# Editing an antibody against a plant Hsp20 domain

The target is an alpha crystallin/Hsp20 domain from Brassicaceae, a fold characteristic of small heat shock proteins.

Target sequence: MAYESKQLPDGKLYVRVDMPGVPSDNFTVSVTNGRVKVTGEAPAVGHDSSGRFYSGDVAMLSTPVDIPSHRIKTITKNGVTGLLIPPF

The binder is an antibody Fv. Starting design: VH: EVQLVESGGGLVQPGGSLRLSCVASGLTISDYVMSWVRQAPGKGLEWVSAISAGDGNTYYSDSVKGRFTISRDSSMNTLYLQMDSLRVEDTAVYFCARGGPYYDDDGPRDSLAPDYWGQGTLVTVSS VL: QSVVTQPPSVSAAPGQKVTISCSGGSFDFDLADVSWYQQLPGTAPKLLIYDDNKRPSGIPDRFSGSKSGTSATLDITGLQTGDEADYYCGTLDDELTTGVFGGGTKLTVL

Predicted structure:
């Protein structure tokens, strides 16, 4: 699972994650013990395979903090998911 | 009461230099994202530069990168913009602006969105 | 460089409603928050709306903002002659590291 990250001027962490075929309502993000984990499911399409499942840690925060998922702003477009992770 | 007062504007020839100052009261500037925004006569707003709260990382628009330097002096509570290699297109009113605090976020928030603006200082670059 | 588009002008009569649009067109515009600023003639800009739809203290509720997809709007109801000003939307660029403003919209109250 390809991803990029950078720190923004206001202290948020911006993460871009490639999850081709995953709808905007078919992914999860969690921050537990400082681990930023993303999962996504791309459903099967026609004669295609049985679908795809993406799962992985895309960042490790310097503090082992839990951040509720509702505090993480997300958008999915064209197989790319962007995350804005607030400073703790 | 928050107040931002810019100074240091004036008439300068192309290739010259100016340093703008923004003295803040009612806030500690290192607690906030601080920005310079400019407006050429009869034109719209253009974001120029910002300095992050806390760590003081600096950010610049492509139009000024390499020529302008943002900095601050916490002991004088003053934001600076050093402008070198000035061009005619740098002619504008320069505003000092306060964004949001670095760690005051109960959810996603754009700290580059200024909530207080100074009255501006005019820079004219002309032969 | 990001382009954020606003109509150059809008007009309406006192007491009416006007809507000012702000369009980004990039993925990161949907992610970034939008703010709105009023600039009365000869004055510095003033924040009207932040975080897409929130009003600072002292801004009346006849000013409201929204964002959907790659477009944001500022609605002004109950127009007054004192609302005649330039209005700017502001957001982050495509990299989310620098600010960008729309070109501005001149509101005329007729």
């Amino acid at each position: 699972m390809a991803y990029e990250s950078k720190q923004l001027p206001d202290g948020k962490l911006y993460v871009r994650v490639d999850m081709p075929g995953v709808p905007s309502d078919n992914f999860t993000v969690s921050v537990t013990n400082g681990r930023v984990k993303v999962t996504g499911e791309a459903p099967a399409v026609g004669h295609d395979s049985s679908g795809r499942f993406y799962s992985g840690d895309v960042a490790m925060l310097s503090t082992p903090v839990d951040i509720p998922s509702h505090r993480i702003k997300t958008i999915t477009k064209n197989g790319v998911t962007g995350l804005l992770i607030p400073p703790f | 009461e928050v107040q931002l007062v810019e100074s240091g504007g004036g008439l300068v020839q192309p290739g010259g230099s100016l340093r703008l100052s923004c003295v803040a009261s009612g806030l500690t500037i290192s607690d906030y994202v601080m920005s310079w925004v400019r407006q050429a006569p009869g034109k719209g707003l253009e974001w120029v530069s910002a300095i992050s709260a806390g760590d003081g990382n600096t950010y610049y628009s492509d139009s000024v990168k390499g020529r302008f330097t943002i900095s601050r002096d916490s002991s004088m509570n003053t934001l600076y913009l050093q402008m070198d290699s000035l061009r005619v297109e740098d002619t504008a009113v320069y505003f000092c602006a306060r964004g949001g605090p670095y760690y005051d976020d109960d959810g996603p928030r754009d700290s580059l969105a200024p909530d207080y603006w100074g009255q501006g200082t005019l820079v004219t670059v002309s032969s | 460089q990001s382009v954020v588009t606003q109509p150059p002008s809008v007009s309406a009569a006192p007491g009416q409603k006007v809507t000012i649009s702000c369009s980004g067109g990039s993925f990161d515009f949907d992610l970034a928050d939008v703010s709105w600023y009023q600039q009365l003639p000869g004055t510095a800009p003033k924040l009207l709306i932040y975080d897409d739809n929130k009003r600072p203290s002292g801004i009346p509720d006849r000013f409201s903002g929204s964002k959907s997809g790659t477009s944001a709007t500022l609605d002004i109801t109950g127009l007054q002659t004192g609302d005649e000003a330039d209005y700017y939307c502001g957001t982050l660029d495509d990299e989310l590291t620098t600010g960008v403003f729309g070109g501005g919209t001149k509101l005329t109250v007729l």

The site lies mostly on strands, where the basic K6, K12, R16, K73 and K77 mingle with L8, Y14, I75, V80 and L84. It also includes P9 and D10 in a loop and R71 in a helix.

Binder residues are marked heavy or light, and unmarked residues are the target's. Numbering is sequential along each chain. Structures and outcomes alike are computed, so no assay stands behind any verdict.

## Trial 1

What does heavy D55S do to the starting design? This CDR-H2 aspartate has no lasting contact with the target.

Result: The edit is predicted to destabilize the complex and is dropped. The variant cannot be placed reliably on the target. Losing a negative charge may weaken attraction to a basic site, but the contacts offer no explanation.

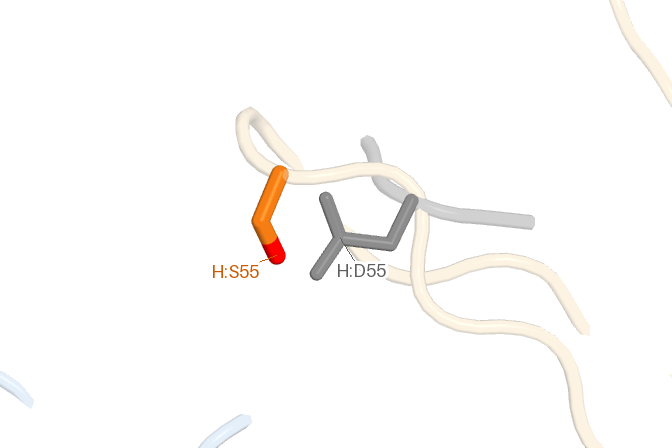
Heavy D55S has no target residue near enough to draw; close-ups show old side chains in gray, new ones in orange and target residues in blue. Each close-up shows one of several predicted models, with close polar atoms joined by dashes; the text counts only contacts that most of the models share.

## Trial 2

How do heavy S52Y and light E95D fare together? Heavy S52 in CDR-H2 grazes P9, while light E95 in CDR-L3 makes a salt bridge and a backbone hydrogen bond with K6.

Result: The pair is predicted to destabilize the complex, so the starting design stays. The binding arrangement becomes uncertain. Aspartate may fall short of K6, or tyrosine may crowd the P9 loop.

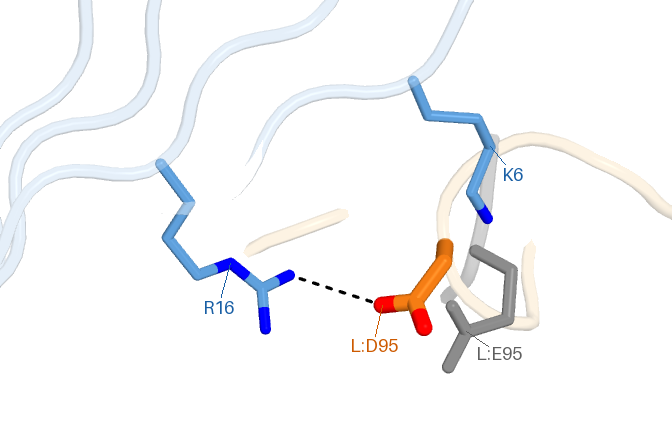
Light E95D is shown with target K6 and R16.

## Trial 3

What follows from heavy V33F, Y59F and D110N? Heavy V33 in CDR-H1 rests against D10, heavy Y59 in CDR-H2 lies on P9, and heavy D110 in CDR-H3 brushes D10 and K12.

Result: These edits are expected to destabilize the complex and are set aside. No dependable geometry emerges. Added bulk, a missing hydroxyl or a lost charge could each be responsible.

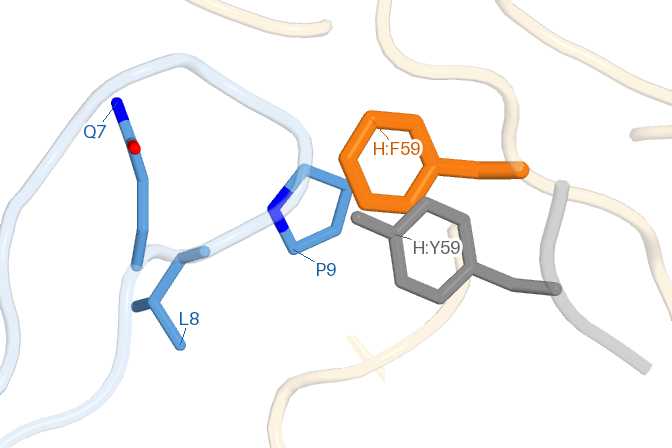
Heavy Y59F is shown with target Q7, L8 and P9.

## Trial 4

What about heavy P108W, heavy R109E and light D52N? In CDR-H3, heavy P108 contacts R71 and heavy R109 makes a backbone hydrogen bond with K12. Light D52 in CDR-L2 just reaches K73.

Result: The prediction is that they destabilize the complex, and none is kept. The variant's placement is unclear. Glutamate might seem suited to K12, but exchanging a rigid proline for bulky tryptophan next door could reshape the loop.

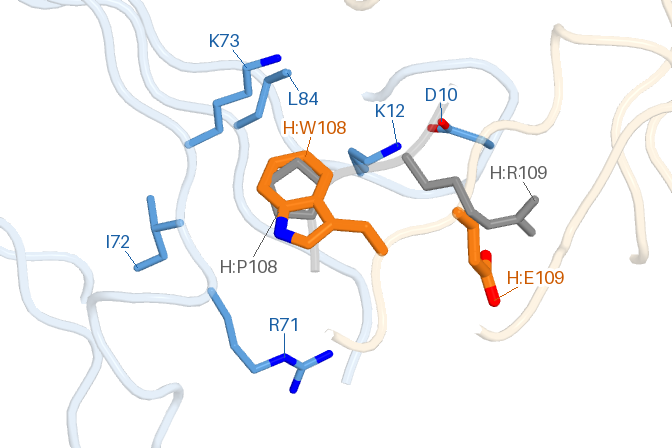
Heavy P108W and R109E, laid onto the earlier design's pose, appear with target D10, K12, R71 and K73.

## Trial 5

How does heavy R109E do alongside heavy Y59M and Y103N? Heavy R109 bonds to K12 through the backbone, heavy Y59 covers P9, and heavy Y103 in CDR-H3 meets P87.

Result: This combination is predicted to destabilize the complex, leaving the start in place. Its position on the target is unresolved. Removing two rings that sit against prolines may cost packing; heavy R109E is never tested alone, so its share is unknown.

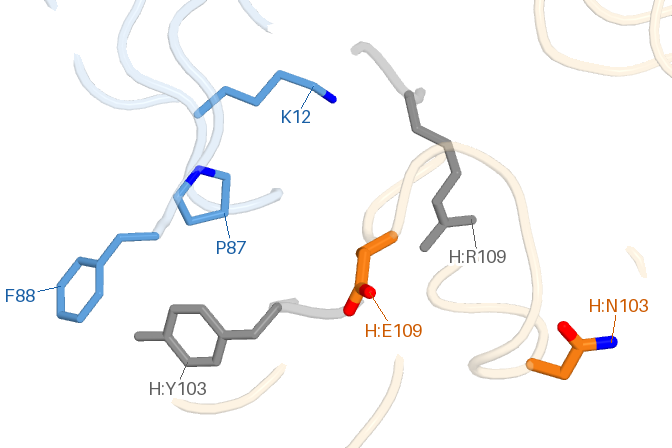
Heavy R109E and Y103N, laid onto the earlier design's pose, appear with target K12, P87 and F88.

## Trial 6

What do heavy P101Q and light D30E bring? Heavy P101 in CDR-H3 has no persistent target contact, and light D30 in CDR-L1 sits against I75.

Result: The pair is predicted to stabilize the complex greatly, and this becomes the best design so far. Light E30 keeps the I75 contact and adds a salt bridge to K77, plausibly because glutamate reaches one carbon farther. Heavy Q101 stays off the target but could alter the loop's shape, so neither edit earns sole credit.

Elsewhere, heavy Y59 gains a hydrogen bond to the Q7 backbone and heavy D106 settles against R71. Heavy R109 loses its bond to K12 and now sits near that like charge.

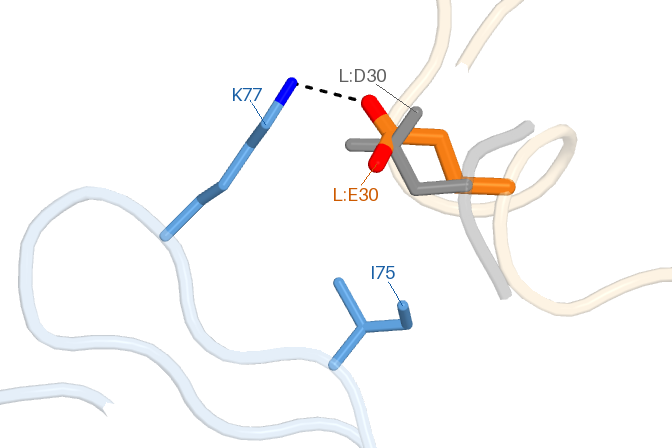
Light D30E is shown with target I75 and K77.

## Trial 7

What happens with heavy S52A, light E30L and light L31M? Heavy S52 skims P9, and light E30 contacts I75 and pairs with K77. Light L31 in CDR-L1 nestles among Y14, K73, T74, I75, G82 and L84, with a backbone hydrogen bond to K73.

Result: The edits are predicted to destabilize the complex severely and are discarded. No trustworthy arrangement is found. Leucine cannot form the K77 salt bridge, and methionine may fit less snugly where the branched light L31 sat.

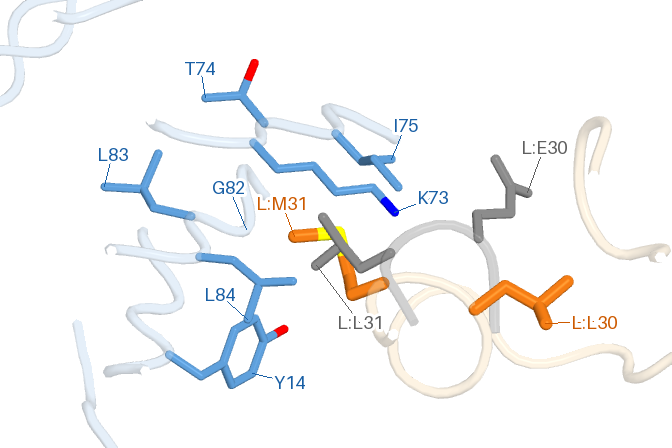
Light L31M and E30L are shown with target Y14, K73, I75 and L84.

## Trial 8

What does light L92F do alone? This CDR-L3 leucine makes no consistent contact with the target.

Result: It is expected to destabilize the complex sharply, so leucine stays. The docking becomes uncertain, and the contacts do not say why. The larger ring might disturb neighboring binder residues in this particular design.

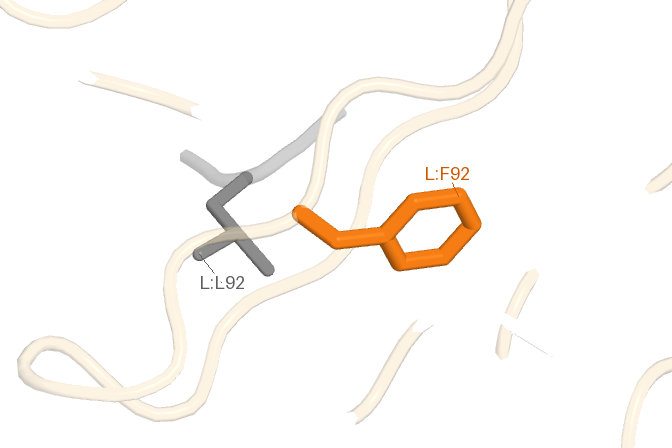
Light L92F is laid onto the earlier design's pose, with no target residue near enough to draw.

## Trial 9

How do heavy D110H, light F27E and light D33Q fare? Heavy D110 touches D10. In CDR-L1, light F27 lies against I75, K77 and G82, and light D33 lightly contacts K12 and K73.

Result: Together they are predicted to destabilize the complex strongly and are not retained. The binder has no reliable placement. A charge at light 27 may suit the nonpolar I75 poorly, while the other edits remove acids from a basic neighborhood.

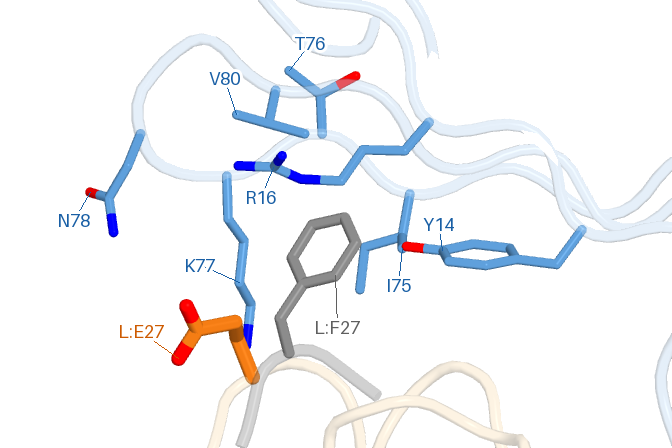
Light F27E is shown with target Y14, R16, I75, K77 and V80.

## Trial 10

What comes of heavy D106Y, light L31P and light T97Y? Heavy D106 in CDR-H3 forms a salt bridge with R71, light L31 occupies the patch around Y14, I75 and L84, and light T97 in CDR-L3 touches K6.

Result: The set is computed to destabilize the complex by a wide margin, and the best design so far stands. The geometry is left in doubt. Tyrosine gives up the charge pairing with R71, and proline, smaller and lacking a backbone NH, could disrupt both packing and bonding at light 31.

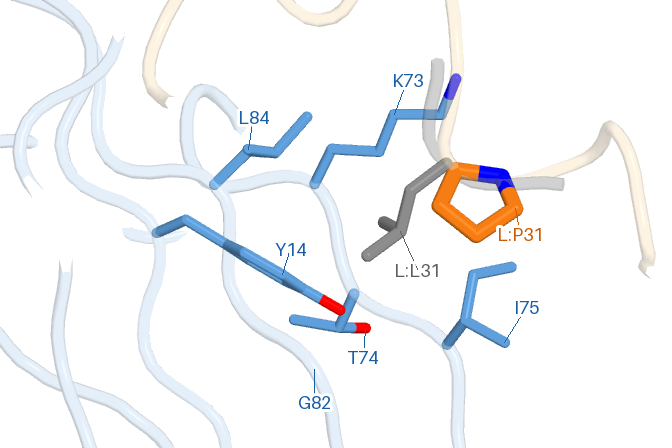
Light L31P, laid onto the earlier design's pose, appears with target Y14, K73, I75 and L84.

## Trial 11

What if heavy G107V accompanies light L92F? Neither heavy G107, in CDR-H3, nor light L92 regularly touches the target.

Result: The two are predicted to destabilize the complex heavily and are dropped. No clear binding mode appears. Valine could restrict the loop, but light L92F alone already causes a large loss in this design, so valine's effect is unknown.

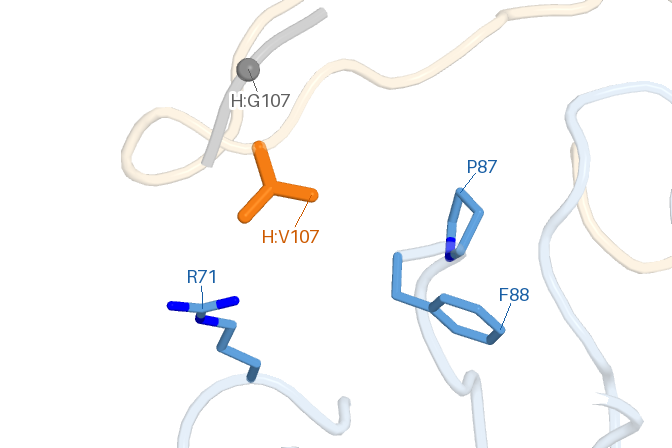
Heavy G107V, laid onto the earlier design's pose, appears with target R71, P87 and F88.

## Trial 12

How do heavy Y59W, light D28E and light T97S perform? Heavy Y59 lies against L8 and P9 and hydrogen bonds to the Q7 backbone. Light D28 in CDR-L1 hydrogen bonds to Y14, and light T97 contacts K6.

Result: This trio is predicted to destabilize the complex and is not carried forward. Heavy W59 keeps the packing but loses the Q7 bond. Light E28 only grazes Y14 and R16, and light S97 only brushes K6 and P9. The lost hydrogen bonds may explain the decline, though no single edit can be blamed.

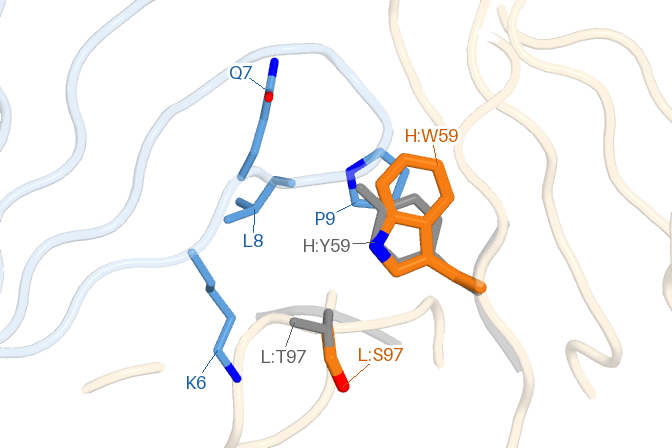
Heavy Y59W and light T97S are shown with target K6, Q7, L8 and P9.

## Trial 13

What do light F27L, L96M and T98L do? Light F27 contacts I75, K77 and G82. In CDR-L3, light L96 meets L8, Y14 and L84, while light T98 has no steady partner on the target.

Result: They are predicted to stabilize the complex, and all three enter the best design so far. Light L27 keeps I75 and K77 and trades G82 for V80. Light M96 retains only Y14, light L98 stays off the target, and heavy V33 gains contact with P9. Leucine may fit well between I75 and V80, but the contacts do not clearly explain the gain.

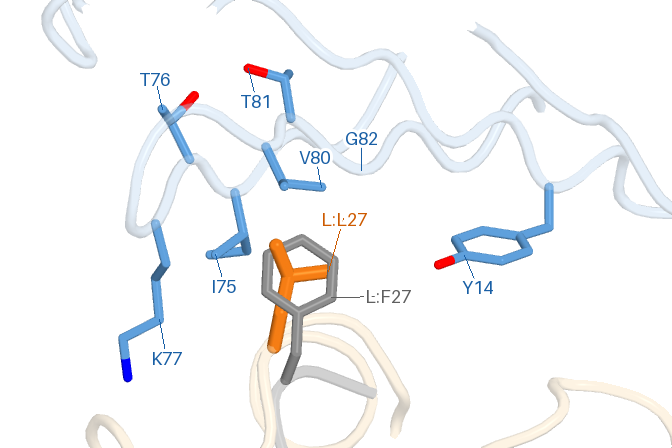
Light F27L is shown with target I75, K77, V80 and G82.

## Trial 14

What does light L92F do in this updated design, where the leucine just reaches L8?

Result: Predicted stability is essentially unchanged, and the edit is not kept. The phenylalanine rests against L8 without evident benefit. The contrast with trial 8 suggests that tolerance for the ring depends on nearby residues, perhaps those just changed in CDR-L3.

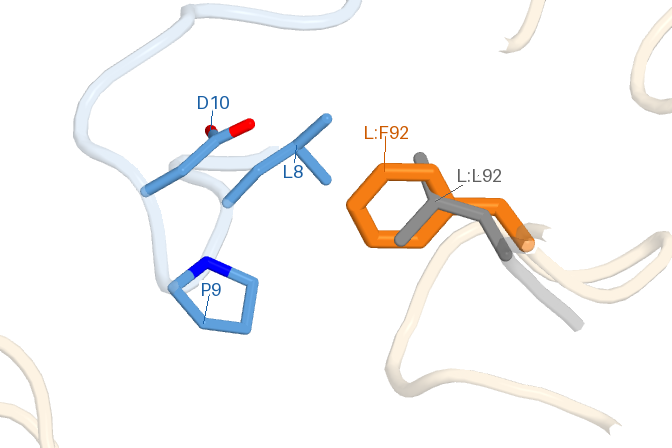
Light L92F is shown with target L8, P9 and D10.

## Trial 15

What does light D28E do alone? Here the aspartate hydrogen bonds to Y14 and forms a salt bridge with R16.

Result: The edit is predicted to stabilize the complex and is kept. Glutamate makes the same two interactions, so the contacts alone do not explain the gain. Its longer side chain may reach them more comfortably, though not in every setting, as the different background and companion edits of trial 12 suggest.

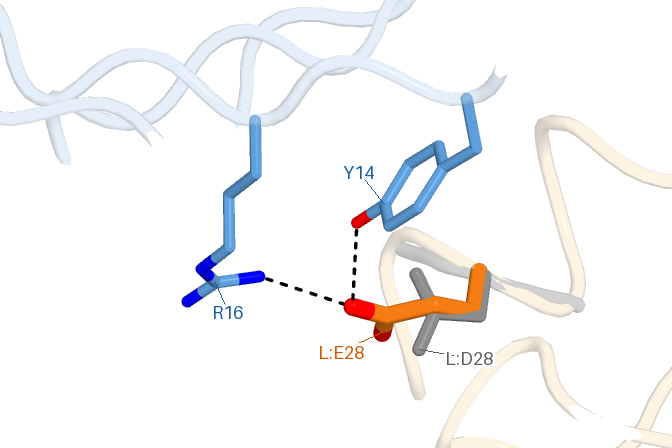
Light D28E is shown with target Y14 and R16.

## The resulting design

The best design overall carries heavy P101Q and light F27L, D28E, D30E, L96M and T98L. Its complex is predicted to be far more stable than the starting one, with moderate confidence in the modelled interface.

Final sequence: VH: EVQLVESGGGLVQPGGSLRLSCVASGLTISDYVMSWVRQAPGKGLEWVSAISAGDGNTYYSDSVKGRFTISRDSSMNTLYLQMDSLRVEDTAVYFCARGGQYYDDDGPRDSLAPDYWGQGTLVTVSS VL: QSVVTQPPSVSAAPGQKVTISCSGGSLEFELADVSWYQQLPGTAPKLLIYDDNKRPSGIPDRFSGSKSGTSATLDITGLQTGDEADYYCGTLDDEMTLGVFGGGTKLTVL

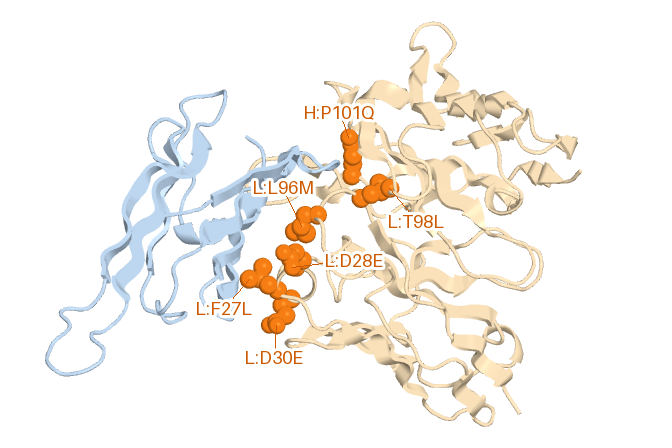
The final complex shows the target in pale blue, the binder in pale orange and side chains that differ from the start as orange spheres.

## What does this target want from a binder?

The predictions favor a CDR-L1 that mixes acidic and nonpolar side chains. Glutamate at light 28 engages Y14 and R16, glutamate at light 30 reaches K77, and aspartate at light 33 pairs with K73. Leucine at light 27 lies against I75 and V80, and leucine at light 31 fills the patch bounded by Y14, I75 and L84.

Around this core, the modelled interface uses an acid at heavy 106 for R71 and a tyrosine at heavy 59 that covers P9 and hydrogen bonds to the Q7 and L8 backbone. Light E95 makes a backbone hydrogen bond with K6, and nonpolar light M96 meets Y14.

The predictions disfavor removing acids, replacing light L31 or heavy Y59, and putting a charge at light 27, although most of that evidence comes from combined edits. Positions off the interface also call for care, since heavy D55S and light L92F can each lower predicted stability without removing a steady contact.